# Substitutions in a nanobody designed against ClpS

The target is the bacterial ATP-dependent Clp protease adapter protein ClpS.

Target sequence: MSSTDLDRSPHFTPNTTLDESPESVSKKPSLYDVIMLNDDYTPMDFVTKILQTIFHLSEFDSQQLMMTIHTEGQGHCGTYSFDVANTKILEVKEAAQKEGHPLQCKLNPAESDDE

Starting nanobody, numbered sequentially along the chain: QVQLQESGGGLVQAGGSLRLSCAASGRTDGIDFMAWFRQTPGKEREFVAAIMLDEPMTLYADSVKGRLTISRGNAKNTVSLQMNVLKPDDTAVYYCAAPVFRRGKRSRYWGQGTQVTVSS

The two are predicted to dock like this:
């Protein structure tokens, strides 16, 4: 007896979650900076390779950013939507784990309220 | 171990020039690049410039772009920092640094530093 199906009364909308507050979905979409972190165990050549293959930087920009990461402790790899940024971070983690390196990235919100 | 020796610091008037030098000795295999940092009392060391020894690649802090030039010296594992149009804000102890990657680990070596004082 599937009589609990309220779809038979299409003009009644007493069912269910029509007043759900989608507070999380009302927030403005944000861009995120992917920040690569320095460590003392990942070789320089590997970092440069990751910057070229995952972040699509030129060889020149990859070497400059690699030096920045080592001298400043971190460096900005790119700015992306939340989902793309998280995908990039996972790709870096997976590639580093395959080579036994602790290389990591983090996310920082990048979008300004100014637009 | 790697030993780093800076030289060339001193007192100079604003607008003047100075040339620092750094030589690496000892076990220098595995040096990734050589760099200059500077420090004023009460503050953390600040990056100034870096140069790769095997490739024509340099990096500069924004605060020194166009005024300071890092280059390889004539001797092996030697770098120089040409400092032009010096300002009182450039007054600091300048440290040479060399990150060395060996046996799967990077260690950073520092020189003892050389004082640069820019008077107005």
């Amino acid at each position: 007896m599937s009589s609990t199906d309220l779809d038979r009364s299409p003009h009644f909308t007493p069912n269910t979650t029509l007043d759900e507050s989608p507070e999380s979905v009302s927030k403005k979409p944000s861009l995120y900076d992917v920040i690569m972190l320095n460590d003392d165990y990942t070789p320089m050549d590997f970092v440069t390779k990751i910057l070229q293959t995952i972040f699509h930087l030129s060889e020149f920009d990859s070497q400059q950013l690699m030096m920045t990461i080592h001298t400043e402790g971190q460096g900005h790899c790119g700015t992306y939507s939340f989902d793309v940024a998280n995908t990039k971070i996972l790709e870096v983690k997976e590639a580093a784990q395959k080579e036994g390196h602790p290389l990591q990235c983090k996310l920082n919100p990048a979008e300004s309220d100014d637009e | 171990q790697v030993q780093l020796q800076e030289s060339g610091g001193g007192l100079v008037q604003a607008g003047g020039s100075l040339r620092l030098s750094c030589a690496a000795s000892g076990r220098t295999d595995g040096i990734d690049f050589m760099a200059w940092f500077r420090q004023t009392p009460g503050k953390e060391r600040e990056f100034v410039a870096a140069i790769m020894l095997d490739e024509p690649m340099t990096l500069y802090a924004d605060s020194v772009k166009g005024r300071l030039t890092i280059s390889r010296g004539n001797a092996k594992n030697t770098v120089s920092l040409q400092m032009n149009v010096l300002k009182p804000d450039d007054t600091a102890v300048y440290y040479c640094a060399a990150p060395v990657f060996r046996r799967g680990k990077r260690s950073r070596y520092w020189g003892q530093g050389t004082q640069v004082t820019v008077s107005s």

All structures and binding outcomes here come from computational prediction of the complexes, not from measurement.

## Mutant 1: R106→S

The nanobody's R106, in CDR3, hydrogen-bonded to the target backbone at D39, D40 and T42 and lay against D40 and H70. Replacing it with serine made the modelled interaction much weaker. No reliable binding arrangement emerged, suggesting that the starting design depended on arginine's long reach into this acidic loop.

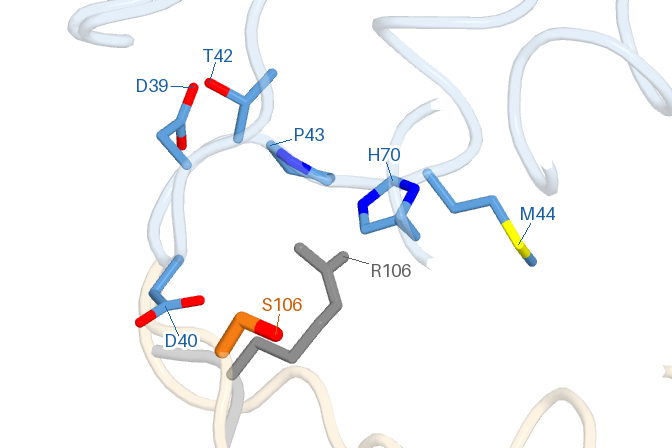
R106→S overlaid on the earlier pose near D39, D40, T42 and H70, with the old side chain gray, the new one orange and target residues blue. Dashes in these pictures mark polar contacts in a single prediction; only those that persist from model to model count as bonds in the text.

## Mutant 2: G104→D and R106→S

This mutant paired R106→S with a substitution at G104, a CDR3 residue that only grazed target D40 and Y41. The pair was predicted to be severely damaging, and the complex could not be modelled with confidence. Since R106→S alone did as much, the aspartate's own effect remained unknown.

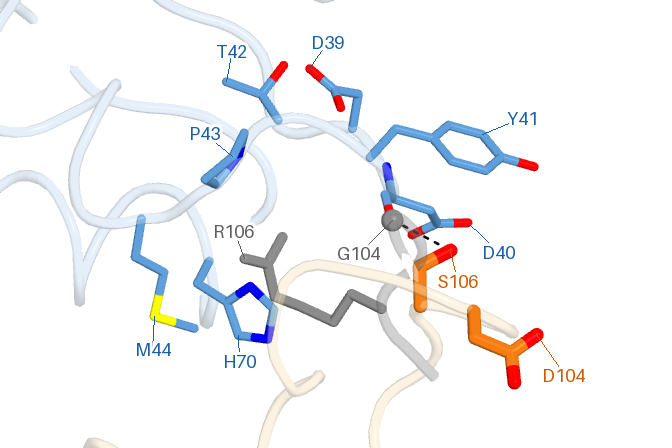
G104→D and R106→S near target D39, D40, Y41 and T42.

## Mutant 3: F101→N and R106→S

Here R106→S accompanied the replacement of F101, whose CDR3 ring rested against target Y41, T42 and P43. The modelled interaction weakened sharply. Placement was again uncertain, so asparagine evidently did not compensate for the missing arginine.

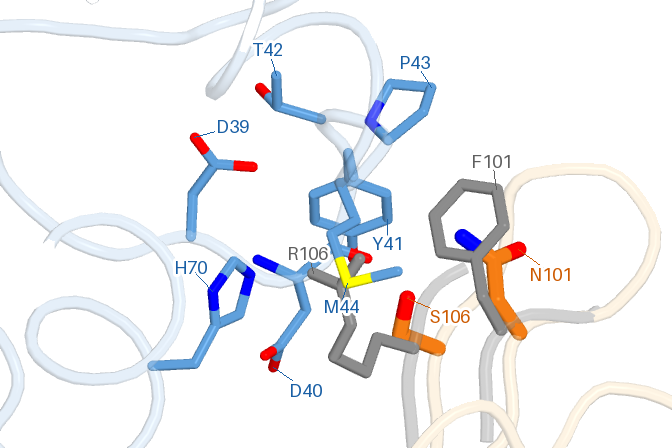
F101→N and R106→S overlaid on the earlier pose near target D40, Y41, T42 and P43.

## Mutant 4: R108→I

R108, further along CDR3, hydrogen-bonded to the backbone of target H70. Isoleucine was predicted to be highly damaging and left no dependable pose. Losing that bond, losing the positive charge or introducing a branched hydrophobic side chain could each have contributed.

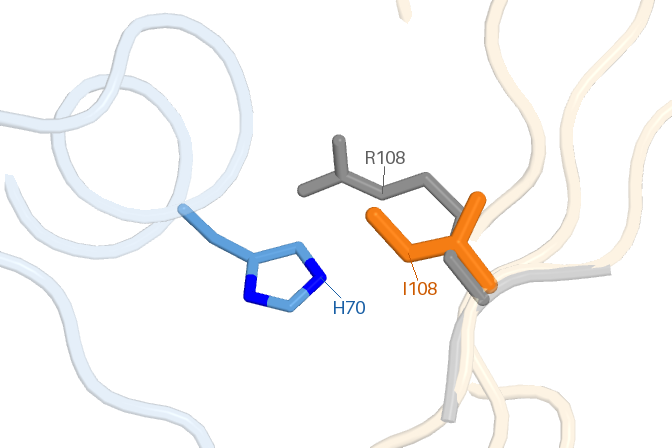
R108→I near target H70.

## Mutant 5: P99→F and R108→K

P99, in CDR3, had no steady target contact, while R108 supplied the bond to H70. With phenylalanine and lysine in their places, the modelled interaction got stronger, and this mutant became the current lead.

F99 reached target T71, whereas K108 made no lasting contact and F101 lost its contact with target T42. The R108 bond was therefore dispensable here. New hydrophobic contact plausibly helped, although neither substitution was tested alone.

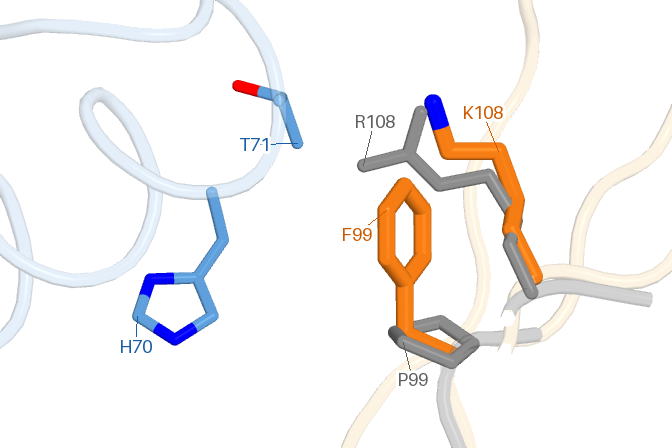
P99→F and R108→K near target H70 and T71.

## Mutant 6: F33→Y and G104→S

In the current lead, F33 of CDR1 sat among target M44, M67, H70 and T71, and G104 brushed target D40 and Y41. Substituting both produced a far weaker modelled interaction, without a trustworthy pose. A hydroxyl may fit poorly in the largely nonpolar site around F33, but the loss of glycine's flexibility could also have been responsible.

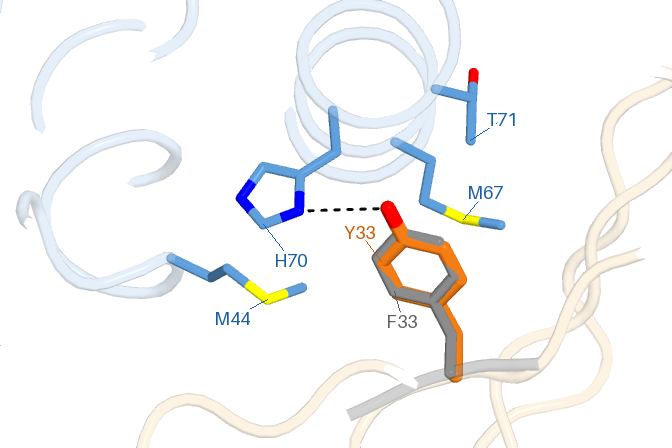
F33→Y near target M44, M67, H70 and T71.

## Mutant 7: R106→Q

R106 still bound the backbone of the target's D39–T42 loop and now also hydrogen-bonded to target H70. Glutamine was predicted to be very damaging, with no convincing docked structure. It can donate hydrogen bonds, but is shorter and uncharged, which apparently did not suffice in this design.

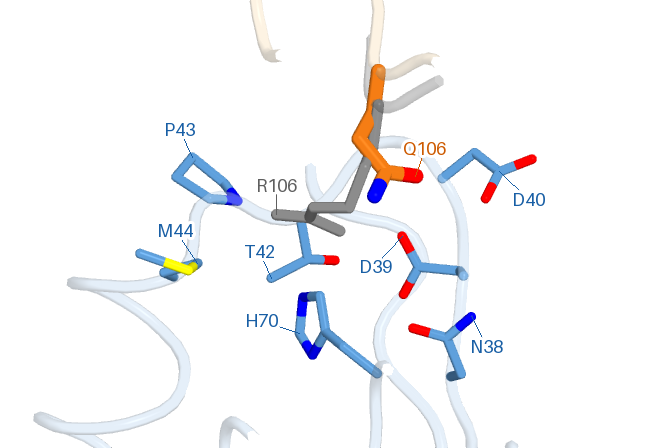
R106→Q overlaid on the earlier pose near target D39, D40, T42 and H70.

## Mutant 8: M57→V

M57, in CDR2, lay along a target helix at F60, Q63 and Q64. Valine was predicted to be advantageous and was carried forward into the current lead.

V57 kept those neighbors and added target M67. The nanobody's M52 gained target M44 and Q63, and F33 exchanged M44 for M66, although E55 lost its hydrogen bond to Q63. A compact side chain may have let CDR2 settle more snugly against the helix.

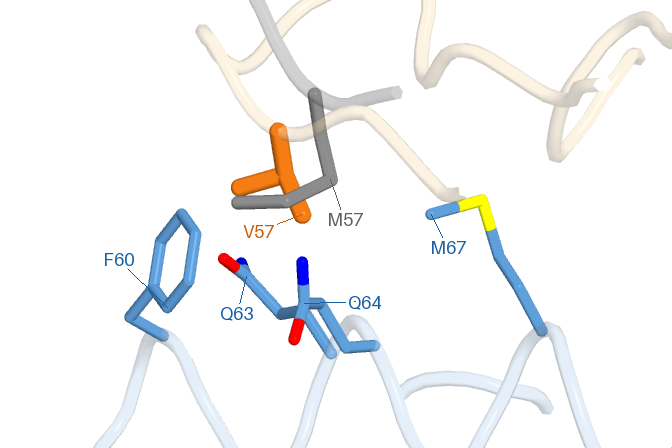
M57→V near target F60, Q63, Q64 and M67.

## Mutant 9: F101→N and R106→S

This pair was revisited in the current lead, where F101 covered target Y41, T42 and P43 and R106 held the loop backbone. Once more, the modelled interaction became much weaker.

N101 touched target P43 and M44, S106 only skimmed the loop, and the nanobody's K105 lost target Y41. Shrinking both side chains probably left CDR3 too little hold on this region.

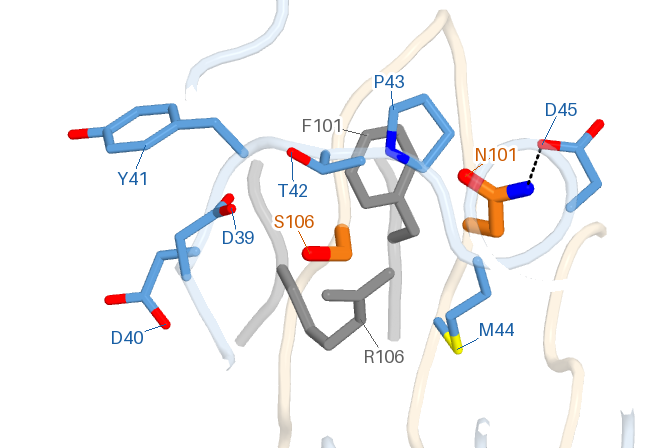
F101→N and R106→S near target D40, Y41, P43 and M44.

## Mutant 10: D32→F

D32, in CDR1, touched target M44. Phenylalanine there was predicted to be strongly damaging. The ring reached target D45 and M66 as well, but M52 lost target M44 and F101 lost target Y41. Its bulk may have disturbed neighboring contacts worth more than those it added.

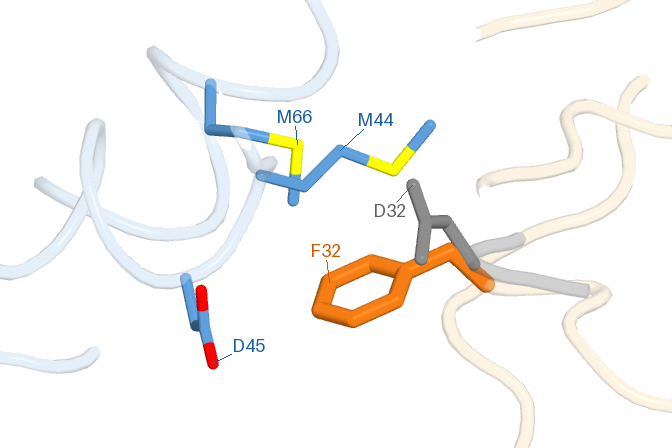
D32→F near target M44, D45 and M66.

## Mutant 11: M52→L

M52, in CDR2, contacted target M44, Q63, M66 and M67. Leucine was predicted to be tolerated, with no clear gain, so methionine stayed. L52 retained only Q63 and M67, suggesting that hydrophobic contact with this part of the helix was sufficient.

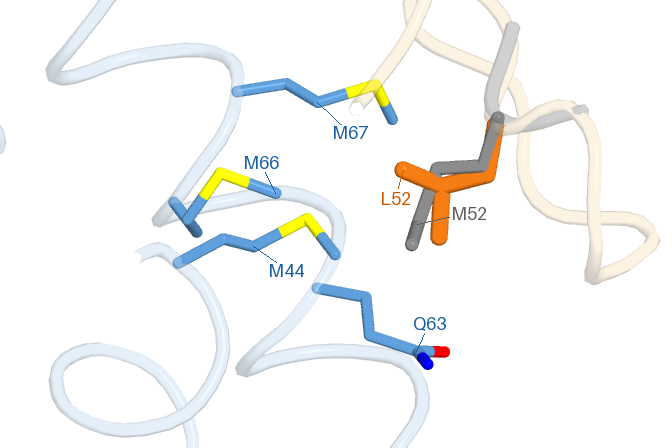
M52→L near target M44, Q63, M66 and M67.

## Mutant 12: R106→S

R106, still bonded to the target backbone at D39, D40 and T42, was replaced on its own in the current lead. This time the modelled interaction was essentially unchanged, and the substitution was not adopted.

S106 stayed against target D40 and kept the backbone-to-backbone hydrogen bond, which needs no long side chain. The substitutions accumulated since the start may have made the arginine less necessary. Mutant 9 differed from this one only by F101→N, so that substitution was predicted to be costly alongside S106.

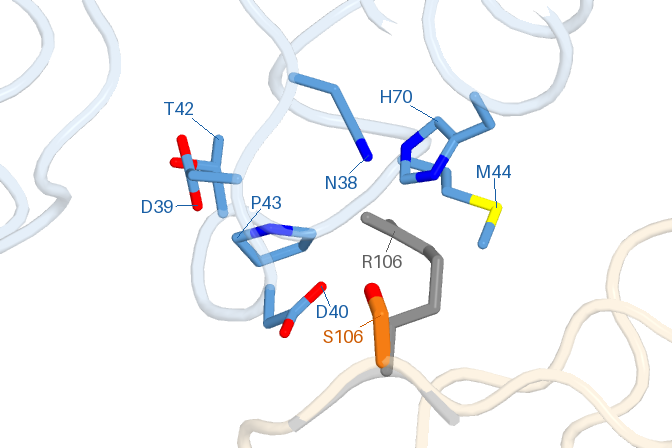
R106→S near target D39, D40, T42 and H70.

## Mutant 13: D32→V, E55→S and F101→N

D32 touched target M44, E55 of CDR2 sat near the like-charged target E59, and F101 covered target Y41, T42 and P43. Together, the three substitutions made the modelled interaction stronger, and all entered the current lead.

V32 kept M44, S55 hydrogen-bonded to target Q63, and N101 touched P43 and hydrogen-bonded to target D45. F33 and F99 gained M44, while M52 lost it and R106 lost its backbone bond to target D40. Removing acidic side chains near an acidic surface plausibly helped, but no single substitution could be credited. Unlike the earlier N101 mutants, this one retained R106.

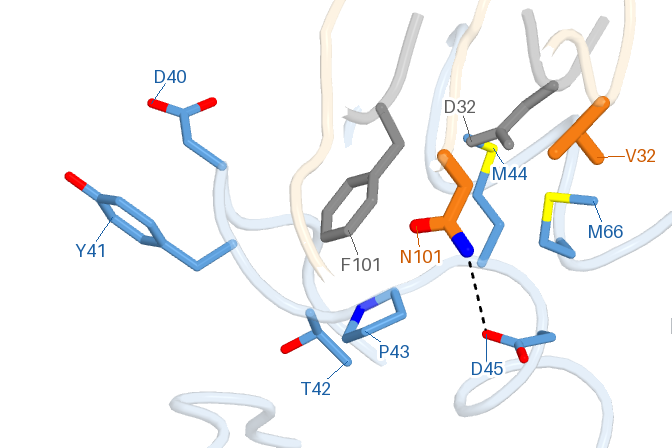
D32→V and F101→N near target P43, M44 and D45.

## Mutant 14: L59→F and F99→M

L59, in CDR2, met target Q64, M67 and T68, while F99 contacted target M44, H70 and T71. The double substitution was predicted to be heavily damaging. F59 traded Q64 for target E72, and M99 no longer reached T71. Either change in shape could have loosened the fit against the helix.

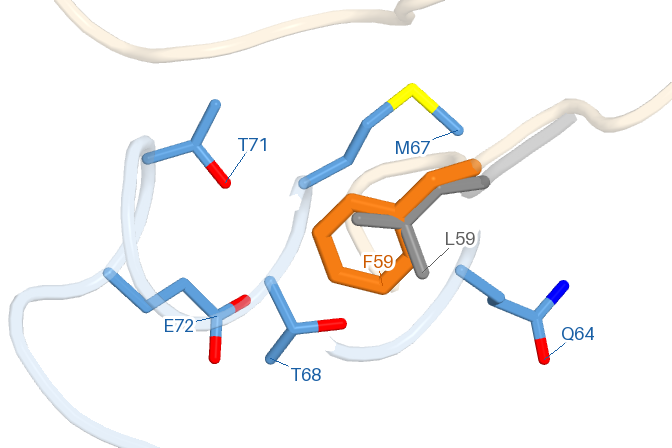
L59→F near target Q64, M67, T68 and E72.

## Mutant 15: F33→P

F33 was now surrounded by target M44, M66, M67, H70 and T71. With proline, the modelled interaction grew far weaker. P33 touched only M67, while F99 lost target T71 and framework residue F47 lost target E72. Removing the ring probably hollowed out the center of the interface, and proline may also have distorted CDR1.

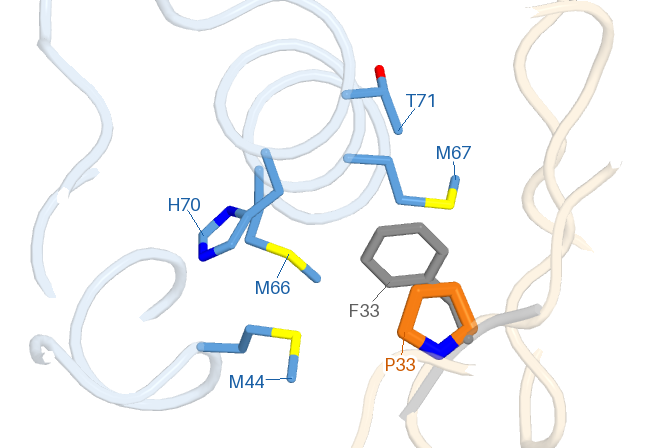
F33→P near target M44, M66, M67, H70 and T71.

## Mutant 16: V57→W

V57 fitted against target F60, Q63, Q64 and M67. Tryptophan greatly weakened the modelled interaction. It gained target E59 but gave up Q64 and M67; M52 and S55 also lost Q63, and L59 lost Q64. The large ring likely pushed CDR2 away from the helix, consistent with valine outperforming methionine here.

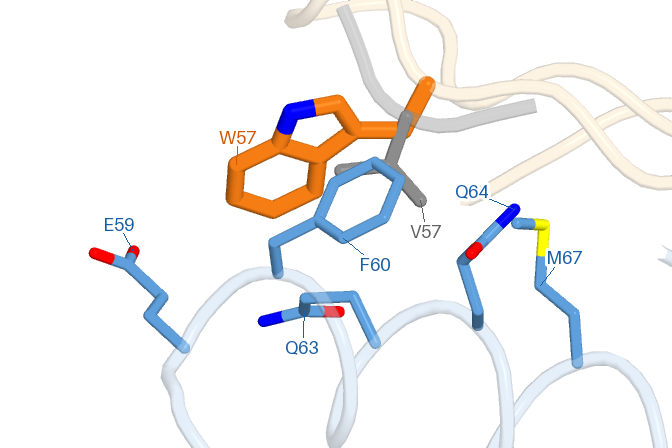
V57→W near target E59, F60, Q63, Q64 and M67.

## Mutant 17: L59→Y

L59, against target Q64, M67 and T68, was next replaced alone. Tyrosine was predicted to be damaging. It hydrogen-bonded to target E72 but lost M67, which the nanobody's A50 now touched. As with phenylalanine, an aromatic ring seemed to suit this spot less well than leucine, even with an added polar bond.

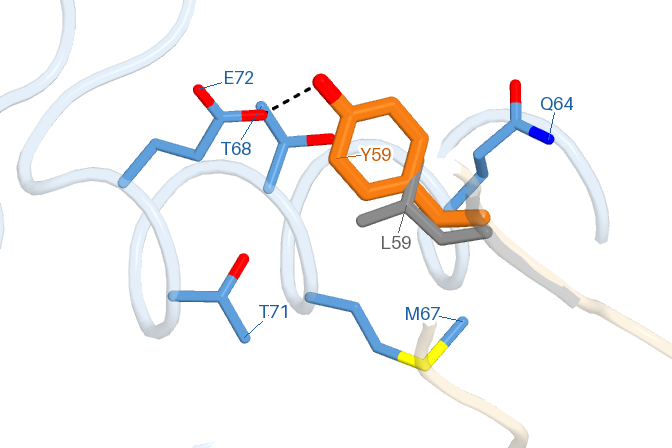
L59→Y near target Q64, M67, T68 and E72.

## Mutant 18: V32→Y

V32 rested against target M44. The modelled interaction got weaker with tyrosine. Y32 extended to target D45 and M66, as F32 had, and N101 gained M44. These added contacts did not explain the decline, though both results suggested that rings crowd this position.

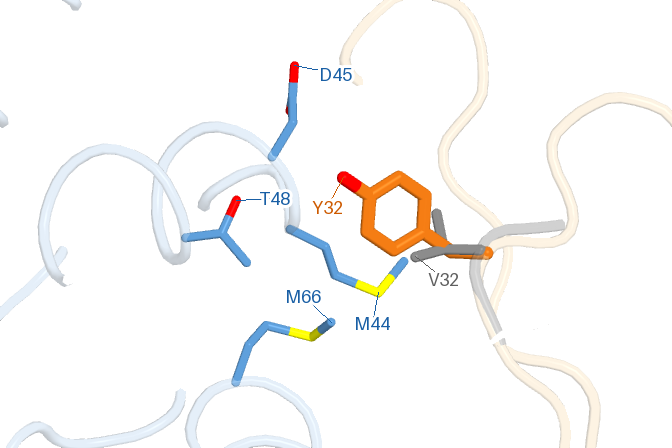
V32→Y near target M44, D45 and M66.

## The final design

Mutant 13 was the best design overall, carrying D32→V, E55→S, M57→V, P99→F, F101→N and R108→K. Its interface was predicted with confidence, and its modelled interaction was much stronger than that of the starting nanobody.

Final sequence: QVQLQESGGGLVQAGGSLRLSCAASGRTDGIVFMAWFRQTPGKEREFVAAIMLDSPVTLYADSVKGRLTISRGNAKNTVSLQMNVLKPDDTAVYYCAAFVNRRGKRSKYWGQGTQVTVSS

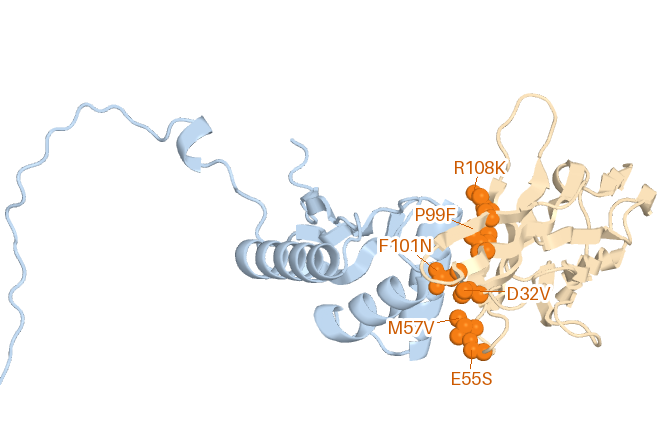
The final complex, with the target pale blue, the nanobody pale orange and side chains that differ from the start as orange spheres.

## What ClpS wants from a binder

The predictions favored a hydrophobic center, with nanobody F33 and F99 against target M44, H70 and T71, and framework F37 and F47 also meeting T71. Along the target's F60–T68 stretch, they favored aliphatic side chains: methionine or leucine at nanobody position 52, compact valine at 57 and leucine at 59.

Around that center, the best model used a small V32 against target M44 and neutral hydrogen bonders, S55 to target Q63 and N101 to target D45, though these were only favored as a group. Arginine was the safest choice at 106, where it finally formed a salt bridge with target D39 and bonded to N38, H70 and the loop backbone.

The predictions argued against aromatic rings at nanobody positions 32, 57 and 59, proline at 33, isoleucine at 108, and shortening the side chains at 101 and 106 together.